Biochemist: The target is a STAS/SEC14 domain-containing protein from Hymenobacter, with this sequence: MMLRDIPTILMQYDAAAALVRAAWRRGCPLAEFVPSLTRLVAFSCRHPVRYWLMNIDQLPPMGPVEQAWIMESWFPAMAATSVQHLALVLPPDLHNHMVATAPIFNPPTAMTFELHFFPDDATAFDWLLEHDPRRRELWQEWEAELARLHRDAPDCADAYG

The starting minibinder is: MSKKEKEDKEFFNNLKFLGMIAILKARGYDKPPTEEELKEIEEKAVEILRKITPGFDEWYKKQ

A model of the two together, with the target as the first chain:
Amino acid sequence: MMLRDIPTILMQYDAAAALVRAAWRRGCPLAEFVPSLTRLVAFSCRHPVRYWLMNIDQLPPMGPVEQAWIMESWFPAMAATSVQHLALVLPPDLHNHMVATAPIFNPPTAMTFELHFFPDDATAFDWLLEHDPRRRELWQEWEAELARLHRDAPDCADAYG
Amino acid sequence: MSKKEKEDKEFFNNLKFLGMIAILKARGYDKPPTEEELKEIEEKAVEILRKITPGFDEWYKKQ
């Protein structure tokens, strides 16, 4: 099921697969990062989620506020969820690549989930759902929504306008 | 080498390099690290990445 509650994030949830799949939408401002991810983590606390896939390819360069929030709030909040596997799709941008990966080399808390890095969504998705019979259906659902957004609201400015 | 293989190779190399930088920053070196310190930092970054990054161990063994 595609969820539209968080306008900065393209979001898919499937209860049977226990999957949250999210991607930062092109053009959405960095100021919305902390509020948006806070809502996404809260969703992941209220629903059964085993697999968490996040793509930050389109995220603006993260600053000190976002970096501190990741270390001080996001890691503890994620550790309290039911998430077992977190796949992070890393951007080609070296700055955000470093900011997103740095915590694993000096983690703020003991991690209760496995964190995995991937170069693209397809690799991450296939790895998480290797044995799930609905893998193809869930992939097609996401692609259809992405195509709809490209036609009707290609970025955050268009979605709000 | 295919475009996909080239992109994967760059991805893994960036992970290792940036992982080493993350360790360097956390340790707070006041002077440039020695070659021995850099080797130890690389070994630490590789140890972590082998556990958490699918395909990294296979890539690293070929280097």

Structural biologist: Every structure and effect on binding here is a computed estimate, not a measurement.

Biochemist: True or false: swapping the binder's isoleucine 48 to leucine improves predicted binding.

Structural biologist: False, it underperforms. Ile48, in the second helix, packs against the target's Ile104 and Phe105, while the variant has no reliable pose. Both side chains are hydrophobic and equal in size, so the contacts don't explain the loss.

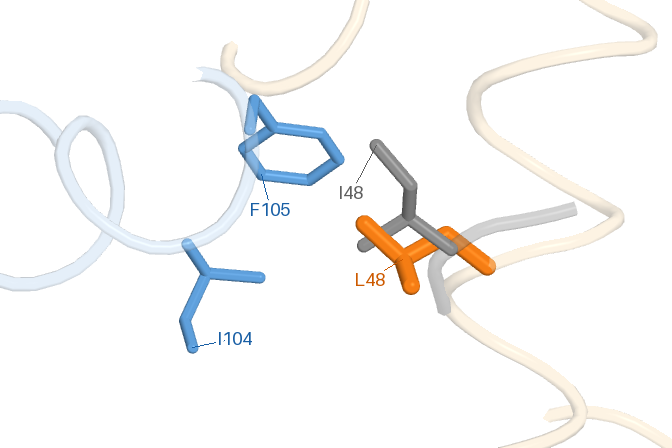
Isoleucine 48 to leucine beside target Ile104 and Phe105, with the old side chain gray, the new orange and target residues blue. In every panel, a dashed line is a polar contact in that particular model; some don't hold up in repeat predictions, and the text doesn't count them.

Biochemist: After phenylalanine 11 to leucine and glycine 19 to serine, is the binder predicted to attach better?

Structural biologist: No, less well. Both sit in the first helix, where Phe11 lies against target Leu90, His97, Phe117, Phe118 and Pro119, and Gly19 grazes Phe105. No convincing pose emerges. Losing the ring may matter, but either swap could be responsible.

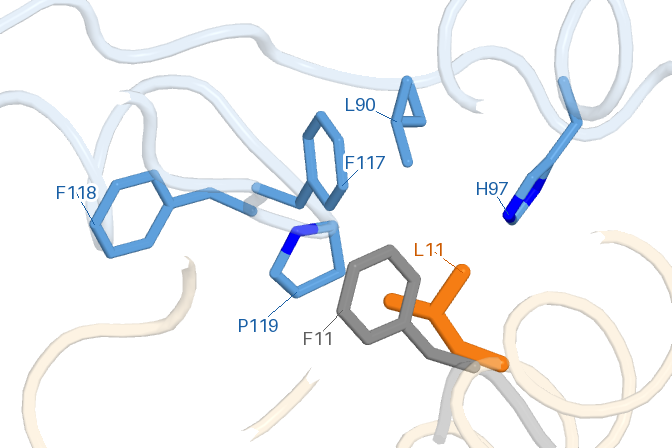
Phenylalanine 11 to leucine, overlaid on the earlier pose, with target Leu90, His97 and Phe117 to Pro119.

Biochemist: Is predicted binding impaired by alanine 26 to leucine with isoleucine 52 to asparagine?

Structural biologist: Not at all, it's greatly enhanced, making this the current lead. Leu26, in the first helix, still touches target Asn106, with a larger side chain. Asn52, in the second, keeps the Ile104 contact and a hydrogen bond to His116 through the backbone, but loses Phe117. Binder Ala22 also loses target Ala102. These contacts don't explain the gain, and neither swap can take sole credit.

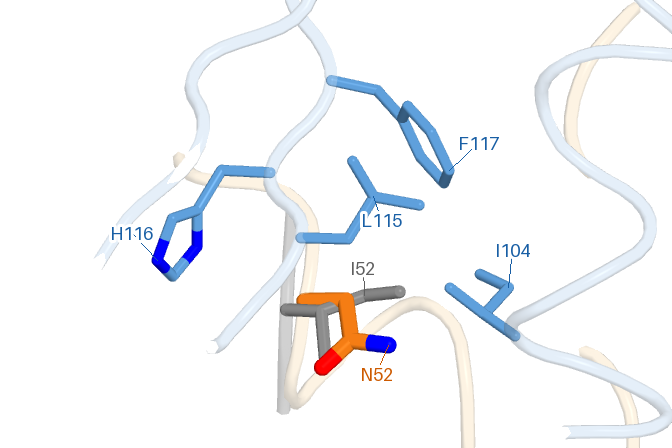
Isoleucine 52 to asparagine, with target Ile104 and Leu115 to Phe117.

Biochemist: Would one expect leucine 15 to phenylalanine to bind less well than the current lead?

Structural biologist: Yes, much weaker binding is expected. Leu15, in the first helix, fits against target His97 and Phe117, and the variant finds no dependable pose. A rigid ring may be too bulky there.

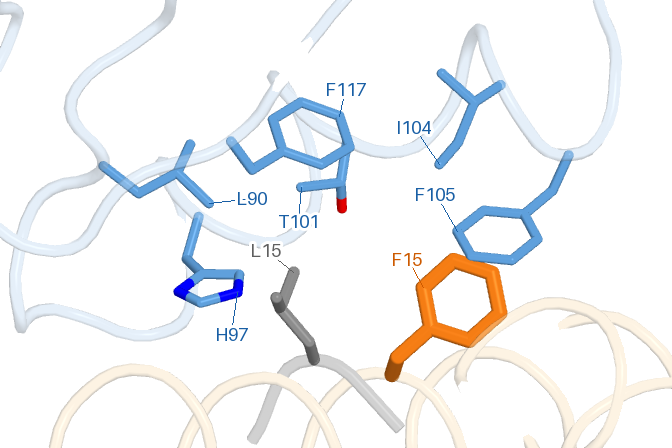
Leucine 15 to phenylalanine, overlaid on the earlier pose, near target His97 and Phe117.

Biochemist: True or false: phenylalanine 11 to serine outperforms the current lead in predicted binding.

Structural biologist: False, it falls far short, with no trustworthy pose. A small polar serine presumably cannot cover the largely hydrophobic patch around target Leu90, Phe117 and Phe118.

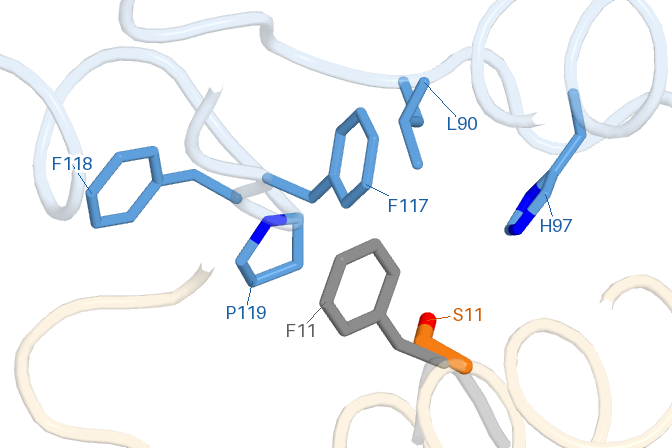
Phenylalanine 11 to serine, overlaid on the earlier pose, near target Leu90, Phe117 and Phe118.

Biochemist: Does proline 54 to valine make the modelled binder attach better?

Structural biologist: No, about as before, so Pro54 stays. This loop residue rests on target Phe118 and Trp127. Valine keeps both and adds packing and a backbone hydrogen bond with His116. Binder Lys51 also bonds to His116, while Asn52 trades that bond for backbone pairing with Phe117. Extra contacts need not bring improvement.

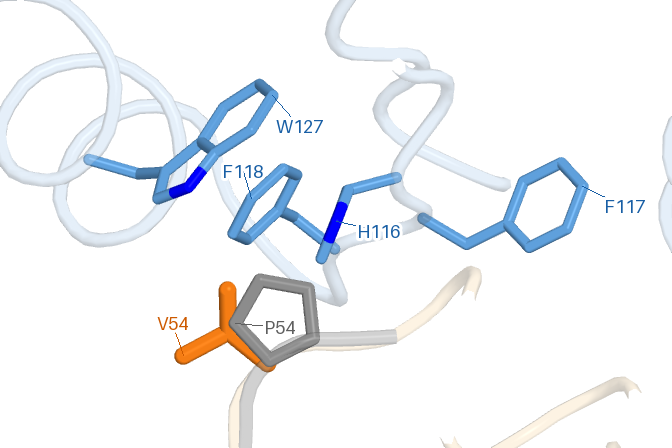
Proline 54 to valine, with target His116, Phe117, Phe118 and Trp127.

Biochemist: Do alanine 45 to proline and proline 54 to valine together impair predicted binding?

Structural biologist: Yes, severely, and the pose becomes uncertain. Ala45 only brushes target Phe105, but it sits within the second helix. Since Val54 alone is tolerated, the likely cause is proline, which lacks the amide hydrogen needed for helical hydrogen bonding.

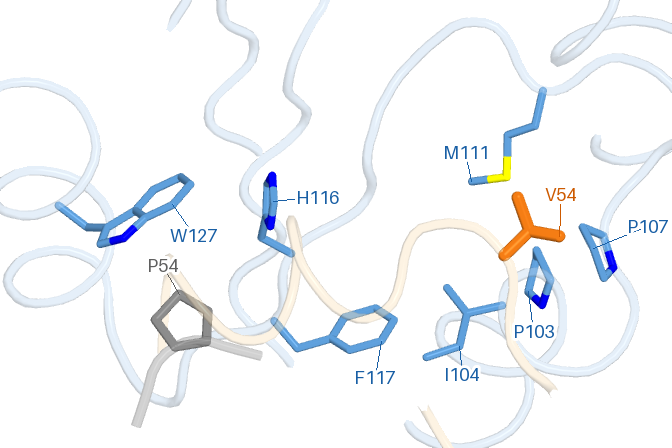
Proline 54 to valine, overlaid on the earlier pose, near target His116, Phe117 and Trp127.

Biochemist: Should we anticipate weaker binding from leucine 26 to phenylalanine with asparagine 52 to valine?

Structural biologist: Yes, it is predicted to be weaker. The binder docks differently. Phe26 meets target Pro107 and Thr109 instead of Asn106, while Val52 touches Thr101 and Ile104 and lacks the His116 bond. Either swap could drive the shift.

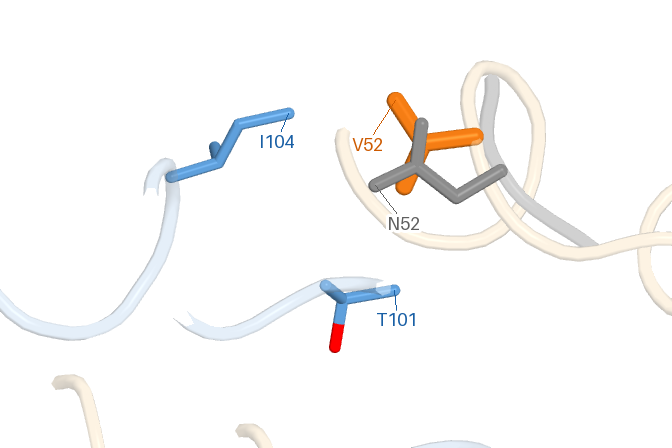
Asparagine 52 to valine, with the old binder overlaid on the new pose, beside target Thr101 and Ile104.

Biochemist: True or false: phenylalanine 11 to lysine beats the current lead in predicted binding.

Structural biologist: False, it does far worse and has no clear pose. Lysine would bring a charge into the patch around target Leu90 and Phe117, where burial is probably costly.

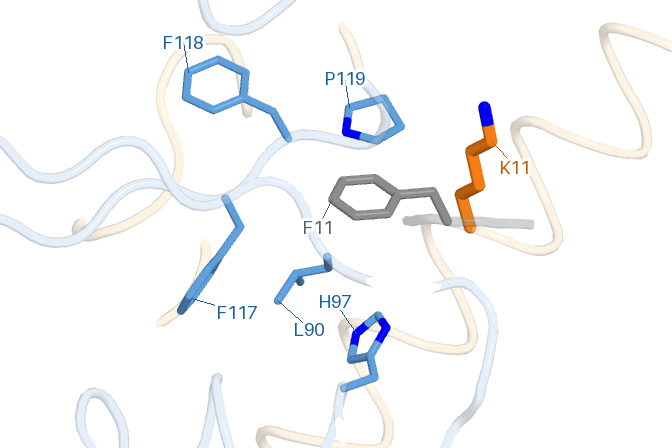
Phenylalanine 11 to lysine, overlaid on the earlier pose, near target Leu90 and Phe117.

Biochemist: With phenylalanine 11 to leucine alone, is attachment predicted to improve?

Structural biologist: No, it is far poorer, without a credible pose. Leucine is hydrophobic too, so greasiness seems insufficient. The target's Phe117, Phe118 and Pro119 apparently favor a broad aromatic face.

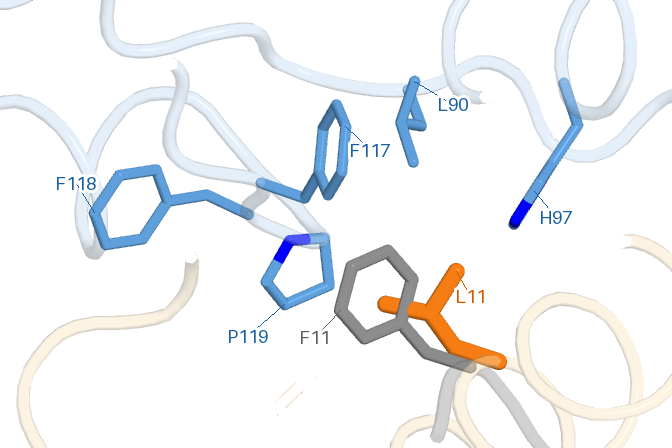
Phenylalanine 11 to leucine, overlaid on the earlier pose, near target Phe117, Phe118 and Pro119.

Biochemist: Is computed binding hurt by leucine 18 to phenylalanine with proline 54 to leucine?

Structural biologist: No, it's preserved, and the current lead stands. In the first helix, Phe18 keeps target His97 and Met98 and adds Leu94. Leu54 keeps Phe118 and Trp127 and gains a backbone hydrogen bond with His116, as Asn52 loses its own. Both sites seem to accept larger hydrophobic residues, though opposing effects could cancel.

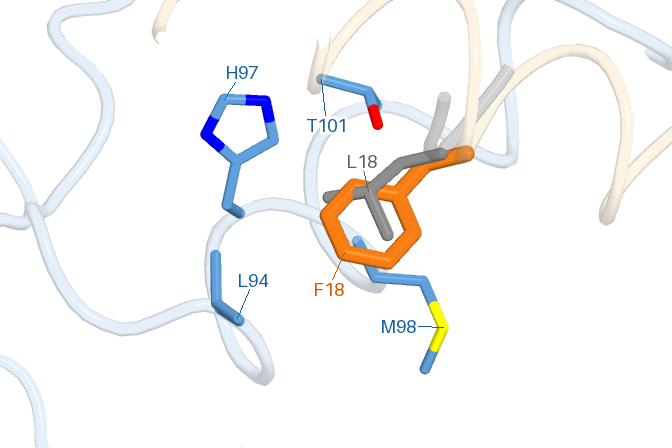
Leucine 18 to phenylalanine, with target Leu94, His97, Met98 and Thr101.

Biochemist: Would you expect leucine 15 to glutamine with asparagine 52 to tyrosine to bind less well?

Structural biologist: Yes, the prediction is far weaker, with no settled pose. Glutamine puts a polar group where leucine meets target His97 and Phe117, and tyrosine may crowd Ile104 and His116. Their effects can't be separated.

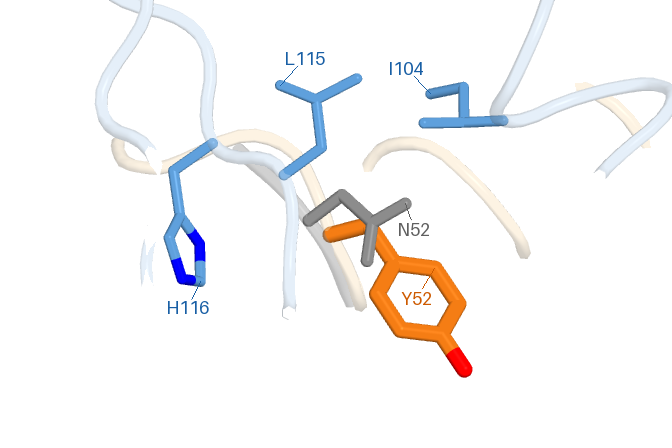
Asparagine 52 to tyrosine, overlaid on the earlier pose, with target Ile104, Leu115 and His116.

Biochemist: True or false: lysine 25 to tryptophan with asparagine 52 to methionine improves predicted binding.

Structural biologist: False, it underperforms badly. In the first helix, Trp25 packs against target Met98, which lysine only skims. Met52 keeps Ile104 and the His116 bond and adds Phe117, and binder Leu26 gains Phe105. The added packing leaves the drop unexplained.

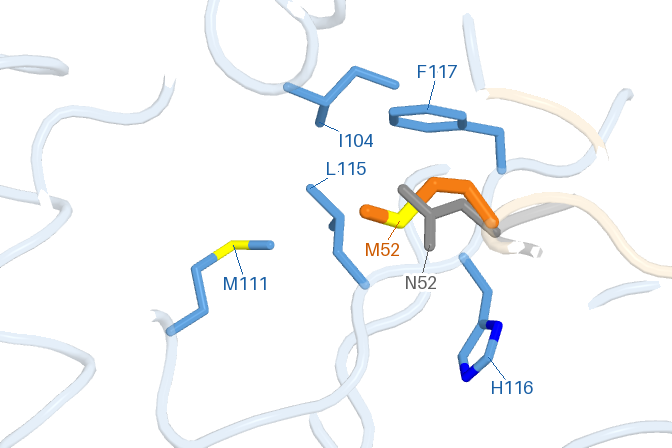
Asparagine 52 to methionine, with target Ile104, Met111 and Leu115 to Phe117.

Biochemist: After asparagine 14 to tyrosine, is the binder predicted to hold on better?

Structural biologist: No, much less well. Asn14, in the first helix, touches target Leu94, and with tyrosine no reliable pose remains. The site may need something compact and polar.

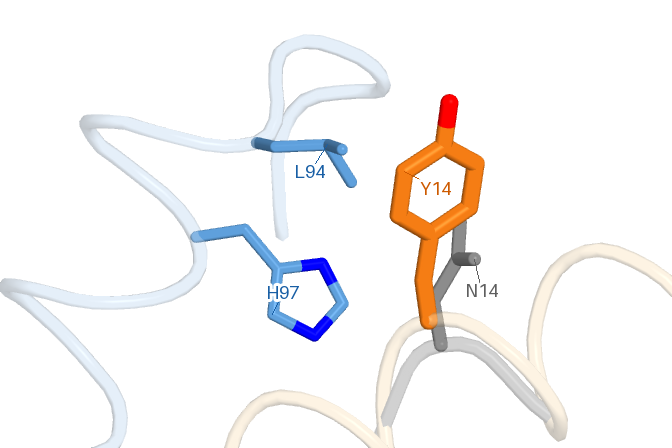
Asparagine 14 to tyrosine, overlaid on the earlier pose, with target Leu94 and His97.

Biochemist: Do asparagine 14 to leucine and leucine 38 to glutamate impair predicted binding?

Structural biologist: Yes, heavily, leaving the docking unresolved. Leucine might seem a natural partner for target Leu94, but it removes Asn14's polar amide. Leu38, in the second helix, has no steady target contact, so glutamate might instead disturb the binder's fold. Either could be the cause.

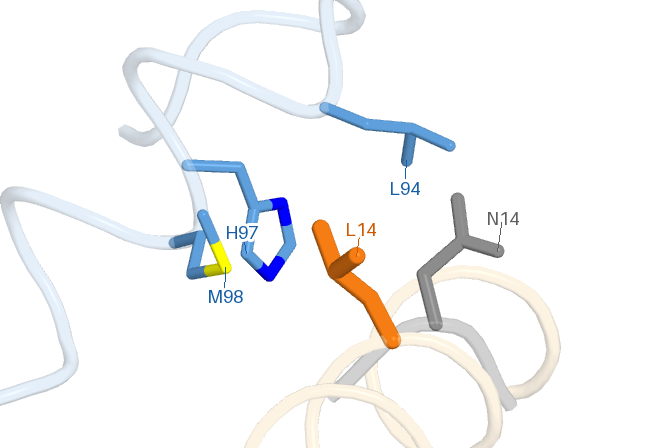
Asparagine 14 to leucine, overlaid on the earlier pose, with target Leu94, His97 and Met98.

Biochemist: Would one anticipate weaker binding from isoleucine 48 to leucine, now in the current lead?

Structural biologist: No, better binding is predicted, and the swap is kept. Leu48 retains target Ile104 and Phe105, while its neighbor Leu49 gains Ile104 and Phe117. Asn52 trades its His116 bond for backbone pairing with Phe117, and Leu15 eases off His97. The same swap hurts the starting design, so its benefit apparently depends on Leu26, Asn52 or both.

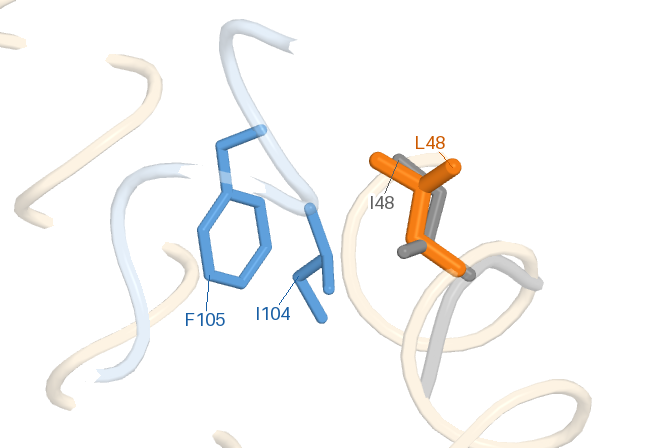
Isoleucine 48 to leucine, with target Ile104 and Phe105.

Biochemist: True or false: aspartate 8 to isoleucine with phenylalanine 11 to tryptophan outperforms the current lead in predicted binding.

Structural biologist: True, and both carry forward. Trp11 covers target Leu90, Phe117, Phe118 and Pro119, as phenylalanine does, with a larger ring system. In the same helix, Asp8 grazes Pro119, whereas Ile8 makes no lasting contact. Binder Leu18 gains Leu94, and Leu26 gains Phe105. Tryptophan fits the apparent aromatic preference, but its contribution isn't isolated.

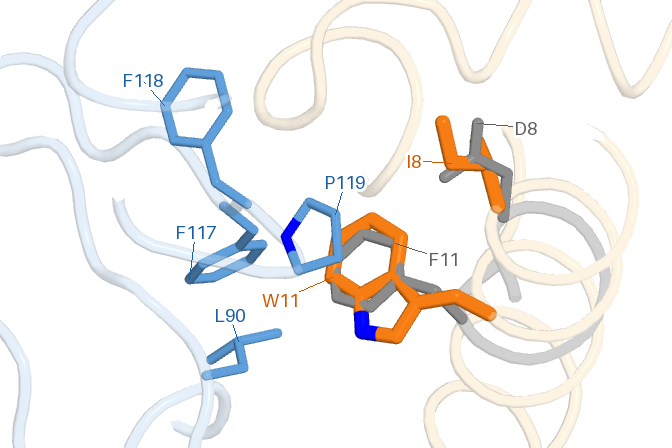
Phenylalanine 11 to tryptophan and aspartate 8 to isoleucine, with target Leu90 and Phe117 to Pro119.

Biochemist: Do leucine 15 to glycine and leucine 48 to lysine improve modelled attachment?

Structural biologist: No, it is far weaker, with no convincing pose. Leu15 now only brushes target Leu90 and His97, but glycine can destabilize a helix. Lysine puts a charge where Leu48 meets hydrophobic Ile104 and Phe105. Both may contribute.

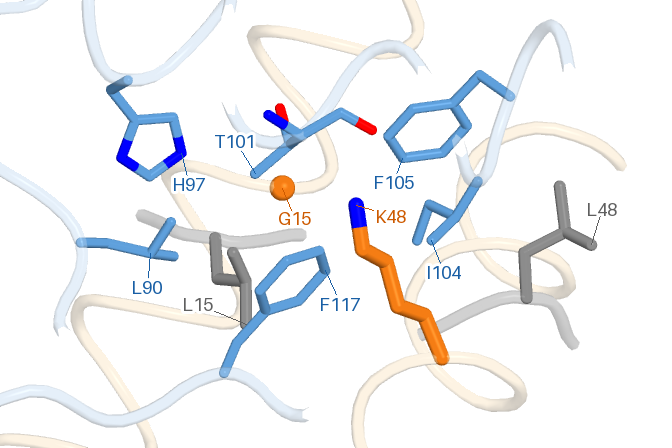
Leucine 48 to lysine and leucine 15 to glycine, overlaid on the earlier pose, near target Leu90, His97, Ile104 and Phe105.

Biochemist: Which design is best overall?

Structural biologist: The one with Ile8, Trp11, Leu26, Leu48 and Asn52, predicted to bind far better than the start, with a confident interface: MSKKEKEIKEWFNNLKFLGMIAILKLRGYDKPPTEEELKEIEEKAVELLRKNTPGFDEWYKKQ

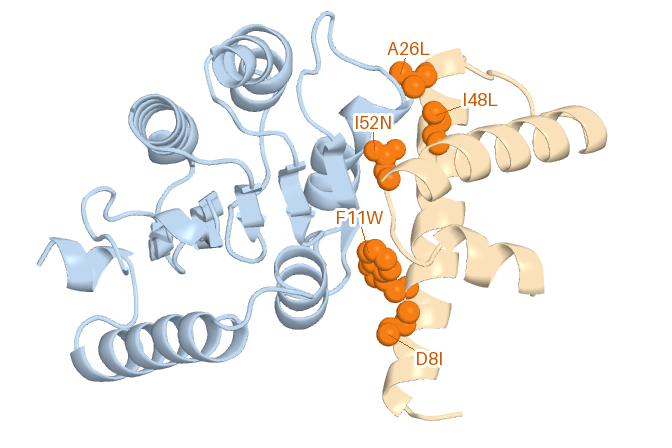
The final complex, target pale blue and binder pale orange, with side chains that differ from the start as orange spheres.

Biochemist: What does this target want from a binder?

Structural biologist: The predictions favor a large aromatic residue at binder position 11, over target Leu90, Phe117, Phe118 and Pro119. They favor hydrophobic residues at 18 and 21 against Met98, and at 22, 23, 26, 48 and 49 around Phe105, with Leu48 and Leu49 also covering Ile104.

At the target's strand, the best design uses Asn52 to hydrogen-bond with the backbones of Leu115 and Phe117, and Thr53 to pack on Phe117. Position 54 suits proline or another aliphatic residue against Phe118 and Trp127.

The predictions also favor keeping Asn14 and Leu15, and avoiding small, aliphatic or charged residues at 11, bulky rings at 14 and 15, and proline within the second helix. Charge at 48 and hydrophobic replacements for Asn52 look unfavorable too, though that evidence comes only from paired swaps.